Researcher: The starting design is a nanobody against a RidA family protein from Nocardioides.

Target: MEKKAFGPASPAPYSGGVISGDLVFVSGQVGKDPESGETAESVADQTAAALENLKAVLADAGLDLGDVVKTTVFLTDVTTIDEMNAVYRAAFPEPLPCRSTIGVAGLPAPEFKVEIEAVARARS

Nanobody: QVQLVESGGGLVQAGGSLRLSCTASGYTGIPKLMAWYRQAPGKERELVAAILSDGFTLYADSVKGRFTISRDNTKNTVSLQMDSLKPEDTAVYYCNALVYDESRKKFVFFWGQGTQVTVSS

Here is the predicted structure of the unmutated complex.
């Protein structure tokens, strides 16, 4: 099966999403509102926005958060993990995806505090 | 429109107790998450405690065993019982709630205006 890119057109050197067989890969989503361009201050607000951005990309493939099987969460301050978890737990239905959570030195812009990438399974 | 109104702040001596309350009005559903944050002067706002609609709770390490969060889904009210207060707990306390915003068609947080808690030694 050939891989197939989807997601919004962009001059950036990566795809928003890629379908390969039964798996759907979604690029990392930051807590920036794509319409207004705004990024809220709190990790809670940025996590909610990142998850809404993830939902929007998944919707382009006919999927939702319930189809996600793996996430990776990047935090610029890993001590905020509990704040991120509260929002994350509220968003995903059971069974929960498997997850890595990692503290990083930085994200693409200094205001970004959280980034979430995901792997989903296509529906049959 | 969703509004959150905090109450119960004030001045208390170290070792004392306060109970904060916050009601989310203007929302007909049940918020997925309600939480208390605090911000001391010159510091970043930090999570104190959170409670999900299913009753799952989460606490900052600095308040575990001293603070208790609870919610009443019939009134969309969240409360924070603060016992064994320390001067380090002095801050403005904010509540927030994660709700579905029909106009934006996404989940967003709404924040209260804050209530001052001052703990004297």
């Amino acid at each position: 099966m050939e891989k197939k890119a989807f997601g919004p057109a962009s001059p950036a050197p990566y795809s928003g999403g890629v379908i390969s067989g039964d798996l759907v890969f979604v690029s990392g989503q930051v807590g920036k509102d794509p319409e207004s361009g705004e990024t809220a201050e709190s990790v809670a607000d940025q996590t909610a926005a990142a998850l809404e951005n993830l939902k929007a990309v998944l919707a382009d493939a006919g999927l939702d958060l319930g189809d996600v099987v793996k996430t990776t969460v990047f935090l610029t301050d890993v001590t905020t993990i509990d704040e991120m978890n509260a929002v994350y737990r509220a968003a995903f239905p059971e069974p929960l995806p498997c997850r890595s959570t990692i503290g990083v030195a930085g994200l693409p812009a200094p205001e970004f505090k959280v980034e979430i990438e995901a792997v989903a399974r296509a529906r049959s | 429109q969703v509004q959150l109104v905090e109450s119960g702040g004030g001045l208390v001596q170290a070792g004392g107790s306060l109970r904060l309350s916050c009601t989310a009005s203007g929302y007909t559903g049940i918020p997925k998450l309600m939480a208390w944050y605090r911000q001391a002067p010159g510091k970043e706002r930090e999570l104190v405690a959170a409670i999900l609609s299913d009753g799952f709770t989460l606490y900052a390490d600095s308040v575990k065993g001293r603070f208790t969060i609870s919610r009443d889904n019939t009134k969309n009210t969240v409360s924070l019982q603060m016992d064994s207060l320390k001067p380090e707990d002095t801050a403005v306390y904010y509540c927030n709630a994660l709700v579905y915003d029909e106009s934006r068609k996404k989940f967003v947080f709404f924040w209260g205006q804050g209530t001052q808690v001052t703990v004297s030694s």

How does it sit?

Modeller: Mostly against the target's helices. All structures here are computed, and every effect on binding comes from a calculation on the interface rather than from an experiment. Numbering runs sequentially along each chain, not by an antibody scheme.

The binder's CDR1 meets target Ala86 and Ala90, while CDR2 gathers around Arg89 and reaches Asp82. CDR3 lies against Glu52 and a patch formed by Ala44, Asp45, Ala48 and Val87. From the framework, Tyr37 and Trp111 hydrogen-bond to the target's Glu83 and Asp45, respectively.

Researcher: The first round puts glutamate in place of the binder's Asp54, which forms a salt bridge with target Arg89. What happens?

Modeller: The modelled interaction gets much weaker, and no reliable pose emerges. The charge is unchanged, so the extra methylene may put the carboxylate in an unsuitable position. The starting design remains the parent, the best so far, on which each round builds.

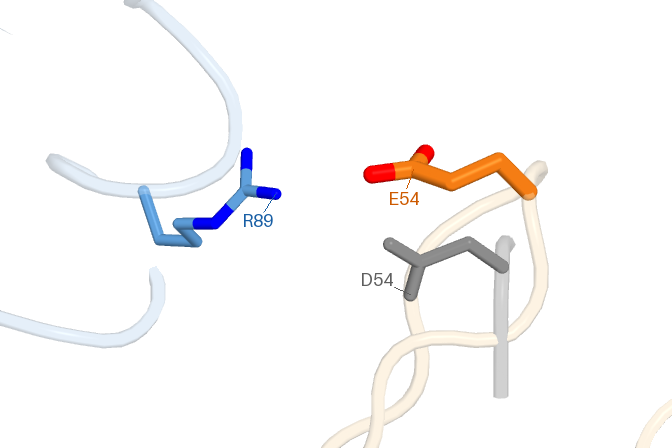
Glutamate in place of Asp54 near Arg89, with the old side chain gray, the new one orange and target residues blue. Throughout, dashed lines are the polar contacts of just the one model drawn; the text goes by what most predictions agree on, which may be fewer bonds.

Researcher: What about methionine in place of Leu52 together with valine in place of Leu58? In CDR2, Leu52 rests on target Arg89 and Ala90, and Leu58 on Asp82.

Modeller: That pair is expected to reduce affinity sharply. The model cannot place the binder with confidence, so neither substitution can be singled out, and the parent stays.

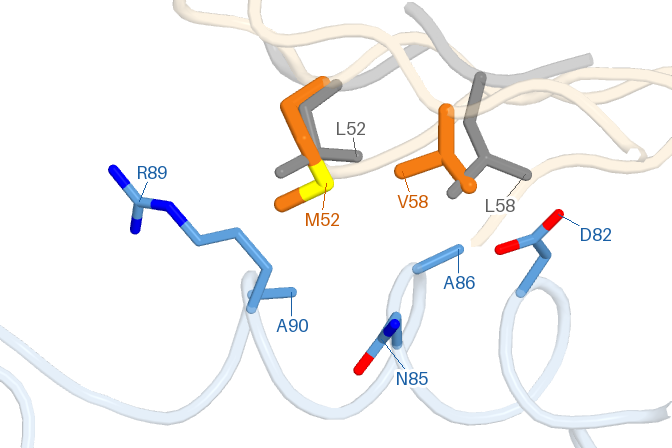
Methionine in place of Leu52 and valine in place of Leu58, with target Asp82, Asn85, Ala86, Arg89 and Ala90.

Researcher: In CDR3, Lys106 lies against target Glu52. How does asparagine in place of Lys106 fare?

Modeller: It comes out far behind in the prediction, without a dependable pose. A long, positive side chain plausibly suits this acidic neighborhood better than a short, neutral one.

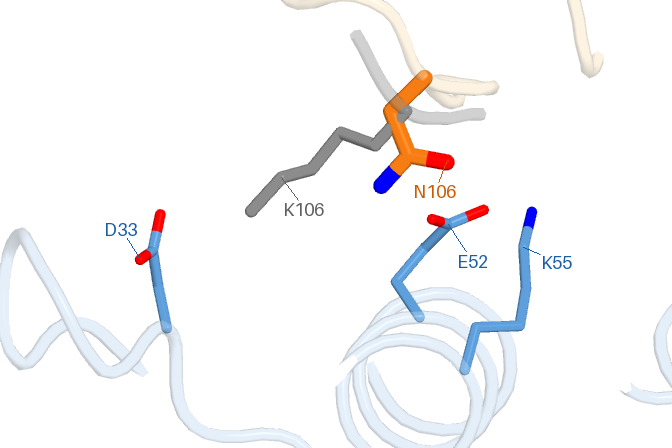
Asparagine in place of Lys106, laid onto the parent's pose, with target Asp33, Glu52 and Lys55.

Researcher: And aspartate in place of Lys106, at that same contact with Glu52?

Modeller: It is much less likely to bind, by the model, and its placement is again uncertain. Repulsion from Glu52 could contribute, but neutral asparagine also does badly, so losing lysine's reach or charge is the simpler inference. Lysine stays.

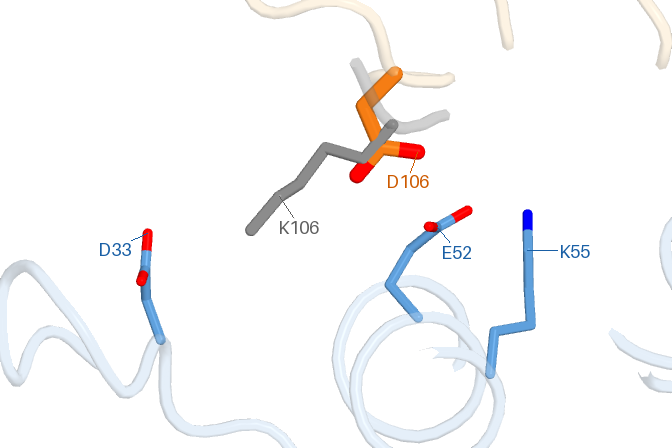
Aspartate in place of Lys106, laid onto the parent's pose, with target Asp33, Glu52 and Lys55.

Researcher: Next is methionine in place of Phe109, the CDR3 residue covering target Ala44, Asp45, Ala48 and Val87.

Modeller: This is predicted to boost binding, and it becomes the parent. Methionine keeps Ala44, Asp45 and Val87 but lets go of Ala48. Elsewhere, binder Leu33 gains contact with Val87, Leu47 with Asp82, and Trp111 settles against Asp45, although Tyr37 loses its hydrogen bond to Glu83. A slimmer hydrophobic side chain may let the surrounding surfaces fit together better.

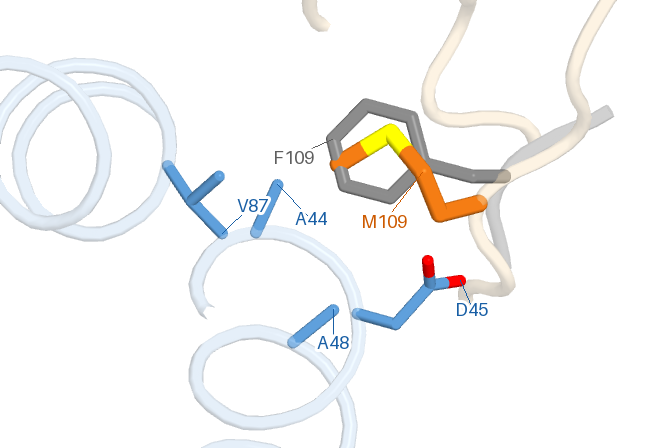
Methionine in place of Phe109, with target Ala44, Asp45, Ala48 and Val87.

Researcher: The binder's Phe56 leans on target Arg89. What does tyrosine in place of Phe56 do?

Modeller: Predicted affinity is about the same. Tyrosine also leans on Arg89, while Trp111 loses its packing against Asp45. The ring probably supplies the useful contact, with no evident benefit from the hydroxyl, and phenylalanine is retained.

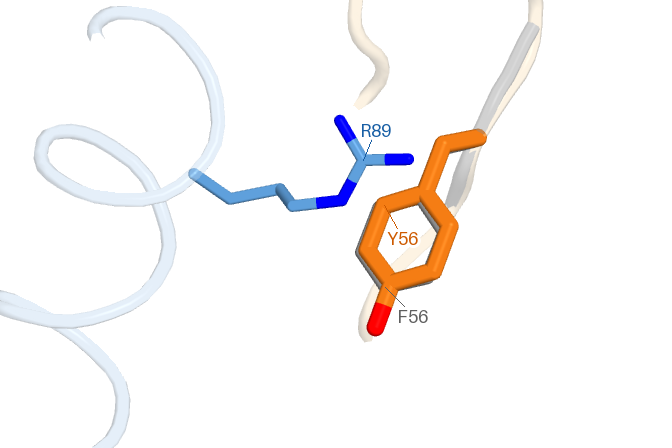
Tyrosine in place of Phe56, beside target Arg89.

Researcher: And arginine in place of Lys105, a CDR3 residue with no lasting target contact?

Modeller: It comes out level in the prediction. Arginine finds no steady partner either, which may be why swapping these positive side chains matters little. The parent is unchanged.

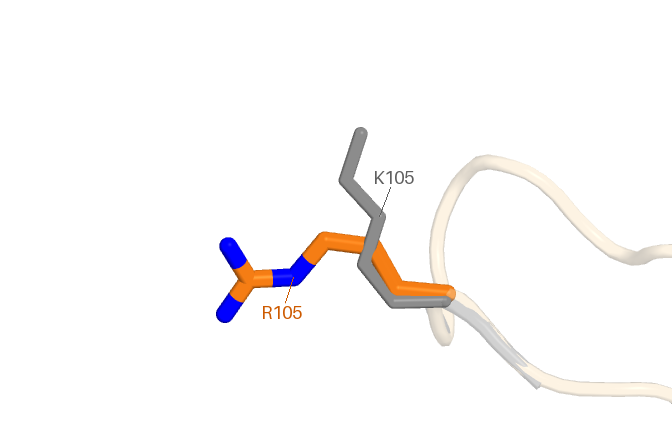
Arginine in place of Lys105, with no target residue near enough to draw.

Researcher: In CDR1, Leu33 touches target Ala86 and Val87. What follows from phenylalanine in place of Leu33?

Modeller: A large drop in expected affinity, so leucine stays. The ring touches the same residues, but binder Leu47 loses contact with Asp82. The added bulk may disturb how the binder sits on the helix.

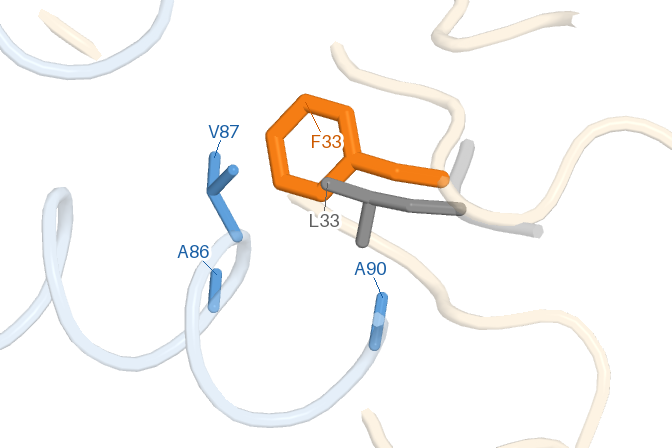
Phenylalanine in place of Leu33, with target Ala86, Val87 and Ala90.

Researcher: Take glutamate in place of Asp54 again, now with Met109 in the parent. The aspartate still pairs with target Arg89.

Modeller: It is predicted to diminish binding greatly. This time there is a pose to inspect, and Glu54 holds no steady contact with the target. That supports the inference that the salt bridge depends on side-chain length as well as charge.

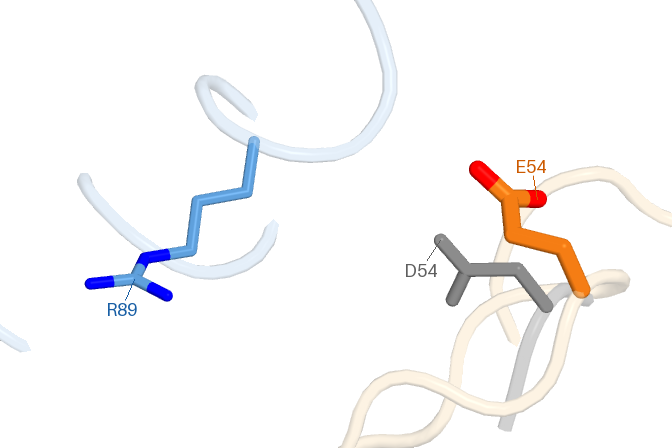
Glutamate in place of Asp54, near target Arg89.

Researcher: What about asparagine in place of Asp54 with tryptophan in place of Phe56? Both old residues engage target Arg89, through the salt bridge and the ring.

Modeller: The modelled interaction gets far weaker, and neither is kept. Trp56 still lies on Arg89, but Asn54 has no stable contact. A salt bridge that the parent makes from binder Lys106 to target Asp33 also disappears. Losing the charge at 54 is a plausible cause, though tryptophan's share cannot be separated.

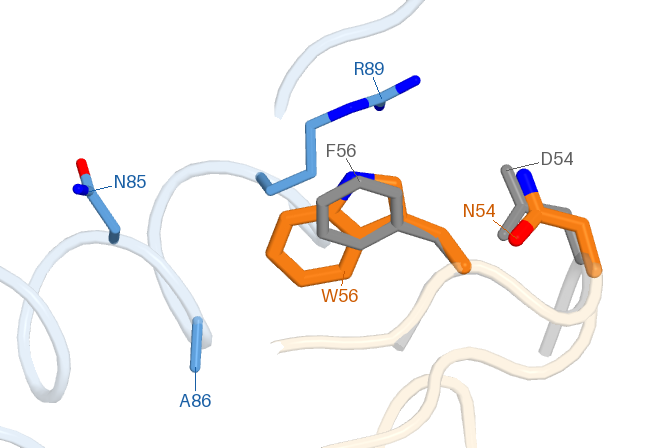
Asparagine in place of Asp54 and tryptophan in place of Phe56, with target Asn85, Ala86 and Arg89.

Researcher: Now tryptophan in place of Leu98 and histidine in place of Met109, both in CDR3. Leu98 only grazes target Ala48, Val87 and Ala90, while Met109 rests on Ala44, Asp45 and Val87.

Modeller: By the model, this variant is far less likely to bind, so the parent stands. No convincing pose is found. Crowding by tryptophan or the polarity of histidine could each be unwelcome on this largely nonpolar patch.

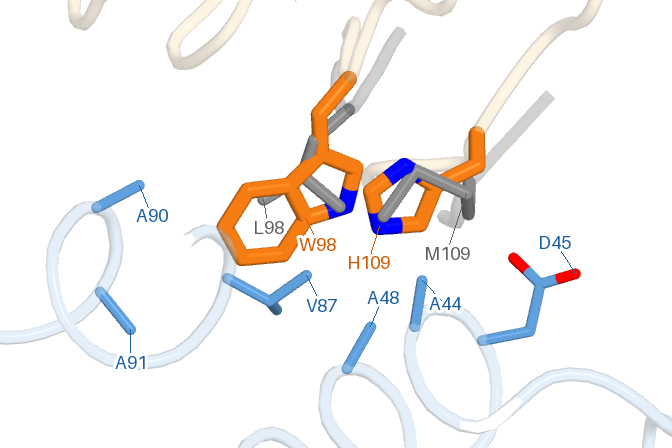
Tryptophan in place of Leu98 and histidine in place of Met109, with target Ala44, Asp45, Ala48, Val87, Ala90 and Ala91.

Researcher: How about threonine in place of Leu52, which sits on target Arg89 and Ala90?

Modeller: That is expected to enhance affinity, and it is carried forward. Threonine keeps both contacts. Further away, binder Arg104 gains a salt bridge to target Asp33, and Trp111 loses its packing on Asp45. A smaller side chain may fit more easily beside Arg89, but the local contacts do not explain the gain.

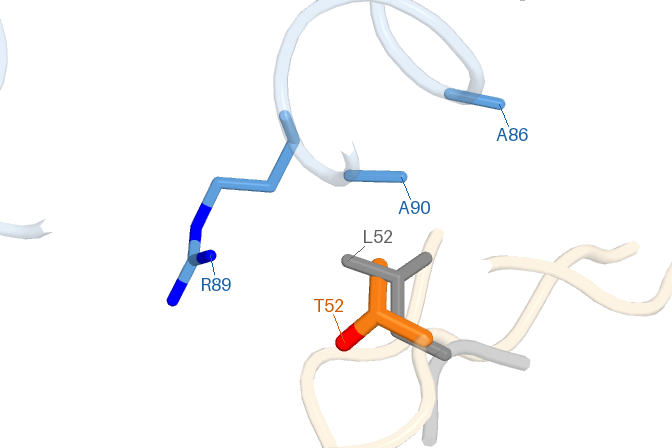
Threonine in place of Leu52, with target Ala86, Arg89 and Ala90.

Researcher: On this parent, Lys105 still has no steady partner. Does arginine in place of Lys105 change anything?

Modeller: Modelled binding hardly moves, and lysine stays. Arg105 does not engage the target, and neighboring Arg104 loses its salt bridge to Asp33. That suggests this bridge is not decisive.

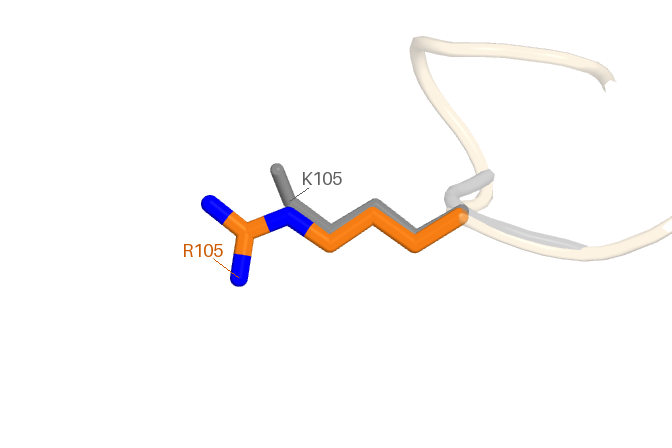
Arginine in place of Lys105, with no target residue close enough to show.

Researcher: Next come leucine in place of Val99 and isoleucine in place of Met109. In CDR3, Val99 has no regular target contact, while Met109 now touches Ala44, Asp45, Ala48 and Val87.

Modeller: The pair comes out ahead in the prediction and becomes the parent. Leu99 also stays clear of the target, and Ile109 touches only Ala44 and Asp45. The reduced contact does not account for the improvement. Either substitution might steady the loop, but neither is tested alone.

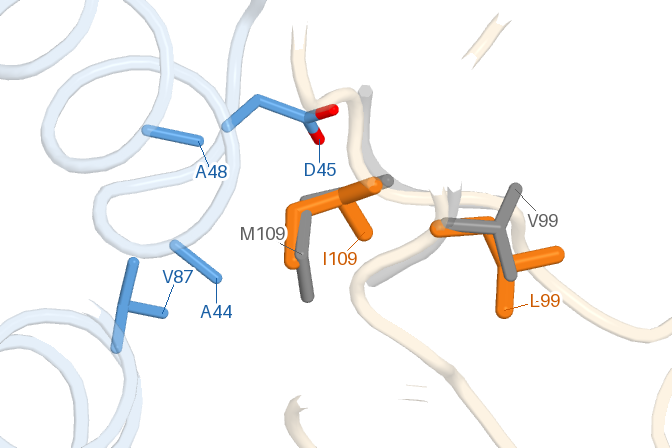
Leucine in place of Val99 and isoleucine in place of Met109, with target Ala44, Asp45, Ala48 and Val87.

Researcher: And isoleucine in place of Leu98, which just brushes target Ala48, Val87 and Ala90?

Modeller: Predicted binding falls steeply, and leucine is retained. Ile98 settles against Val87 and binder Ile109 gains Ala48, so the contacts offer no explanation. Branching closer to the backbone may disturb the base of CDR3.

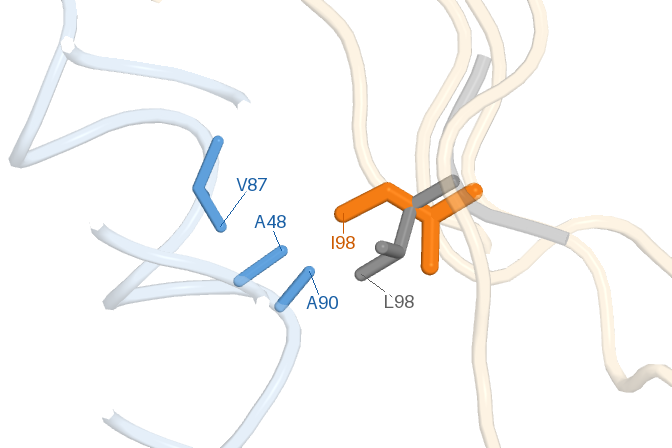
Isoleucine in place of Leu98, with target Ala48, Val87 and Ala90.

Researcher: Which design is best overall?

Modeller: The one with threonine in place of Leu52, leucine in place of Val99 and isoleucine in place of Phe109. It comes out far ahead of the start in the prediction, with a confidently modelled interface.

Final design: QVQLVESGGGLVQAGGSLRLSCTASGYTGIPKLMAWYRQAPGKERELVAAITSDGFTLYADSVKGRFTISRDNTKNTVSLQMDSLKPEDTAVYYCNALLYDESRKKFVIFWGQGTQVTVSS

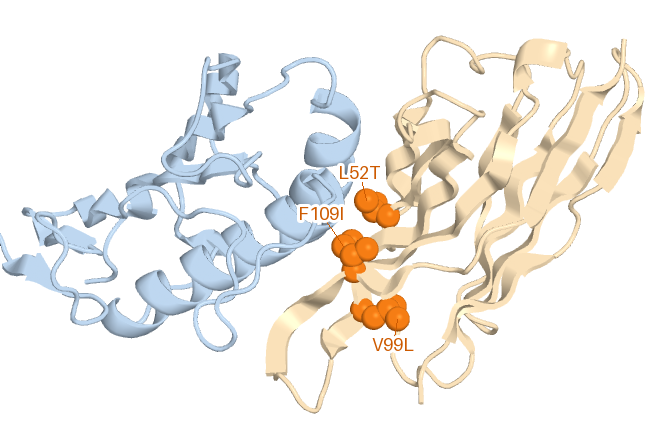
The final complex, with the target pale blue, the binder pale orange and the side chains that differ from the start as orange spheres.

Researcher: So what does this target want from a binder?

Modeller: Around target Arg89, the predictions favor aspartate at binder position 54 for the salt bridge, even with the like-charged Glu94 nearby, phenylalanine or tyrosine at 56, and threonine over leucine at 52. They favor lysine at 106, within reach of target Asp33 and Glu52, and a nonaromatic hydrophobic side chain at 109 against Ala44 and Asp45. Leucine suits 33, over target Ala86 and Val87, and also 98.

The binder's Tyr37, Leu47 and Leu58 add contacts with target Glu83 or Asp82, while Trp111 and the Phe107 backbone hydrogen-bond to Asp45 and Glu52, respectively. Position 105 accepts lysine or arginine.

The predictions argue against lengthening Asp54, a short neutral or acidic residue at 106, phenylalanine at 33 and isoleucine at 98. Here they favor the right shape and reach over added bulk or extra contacts.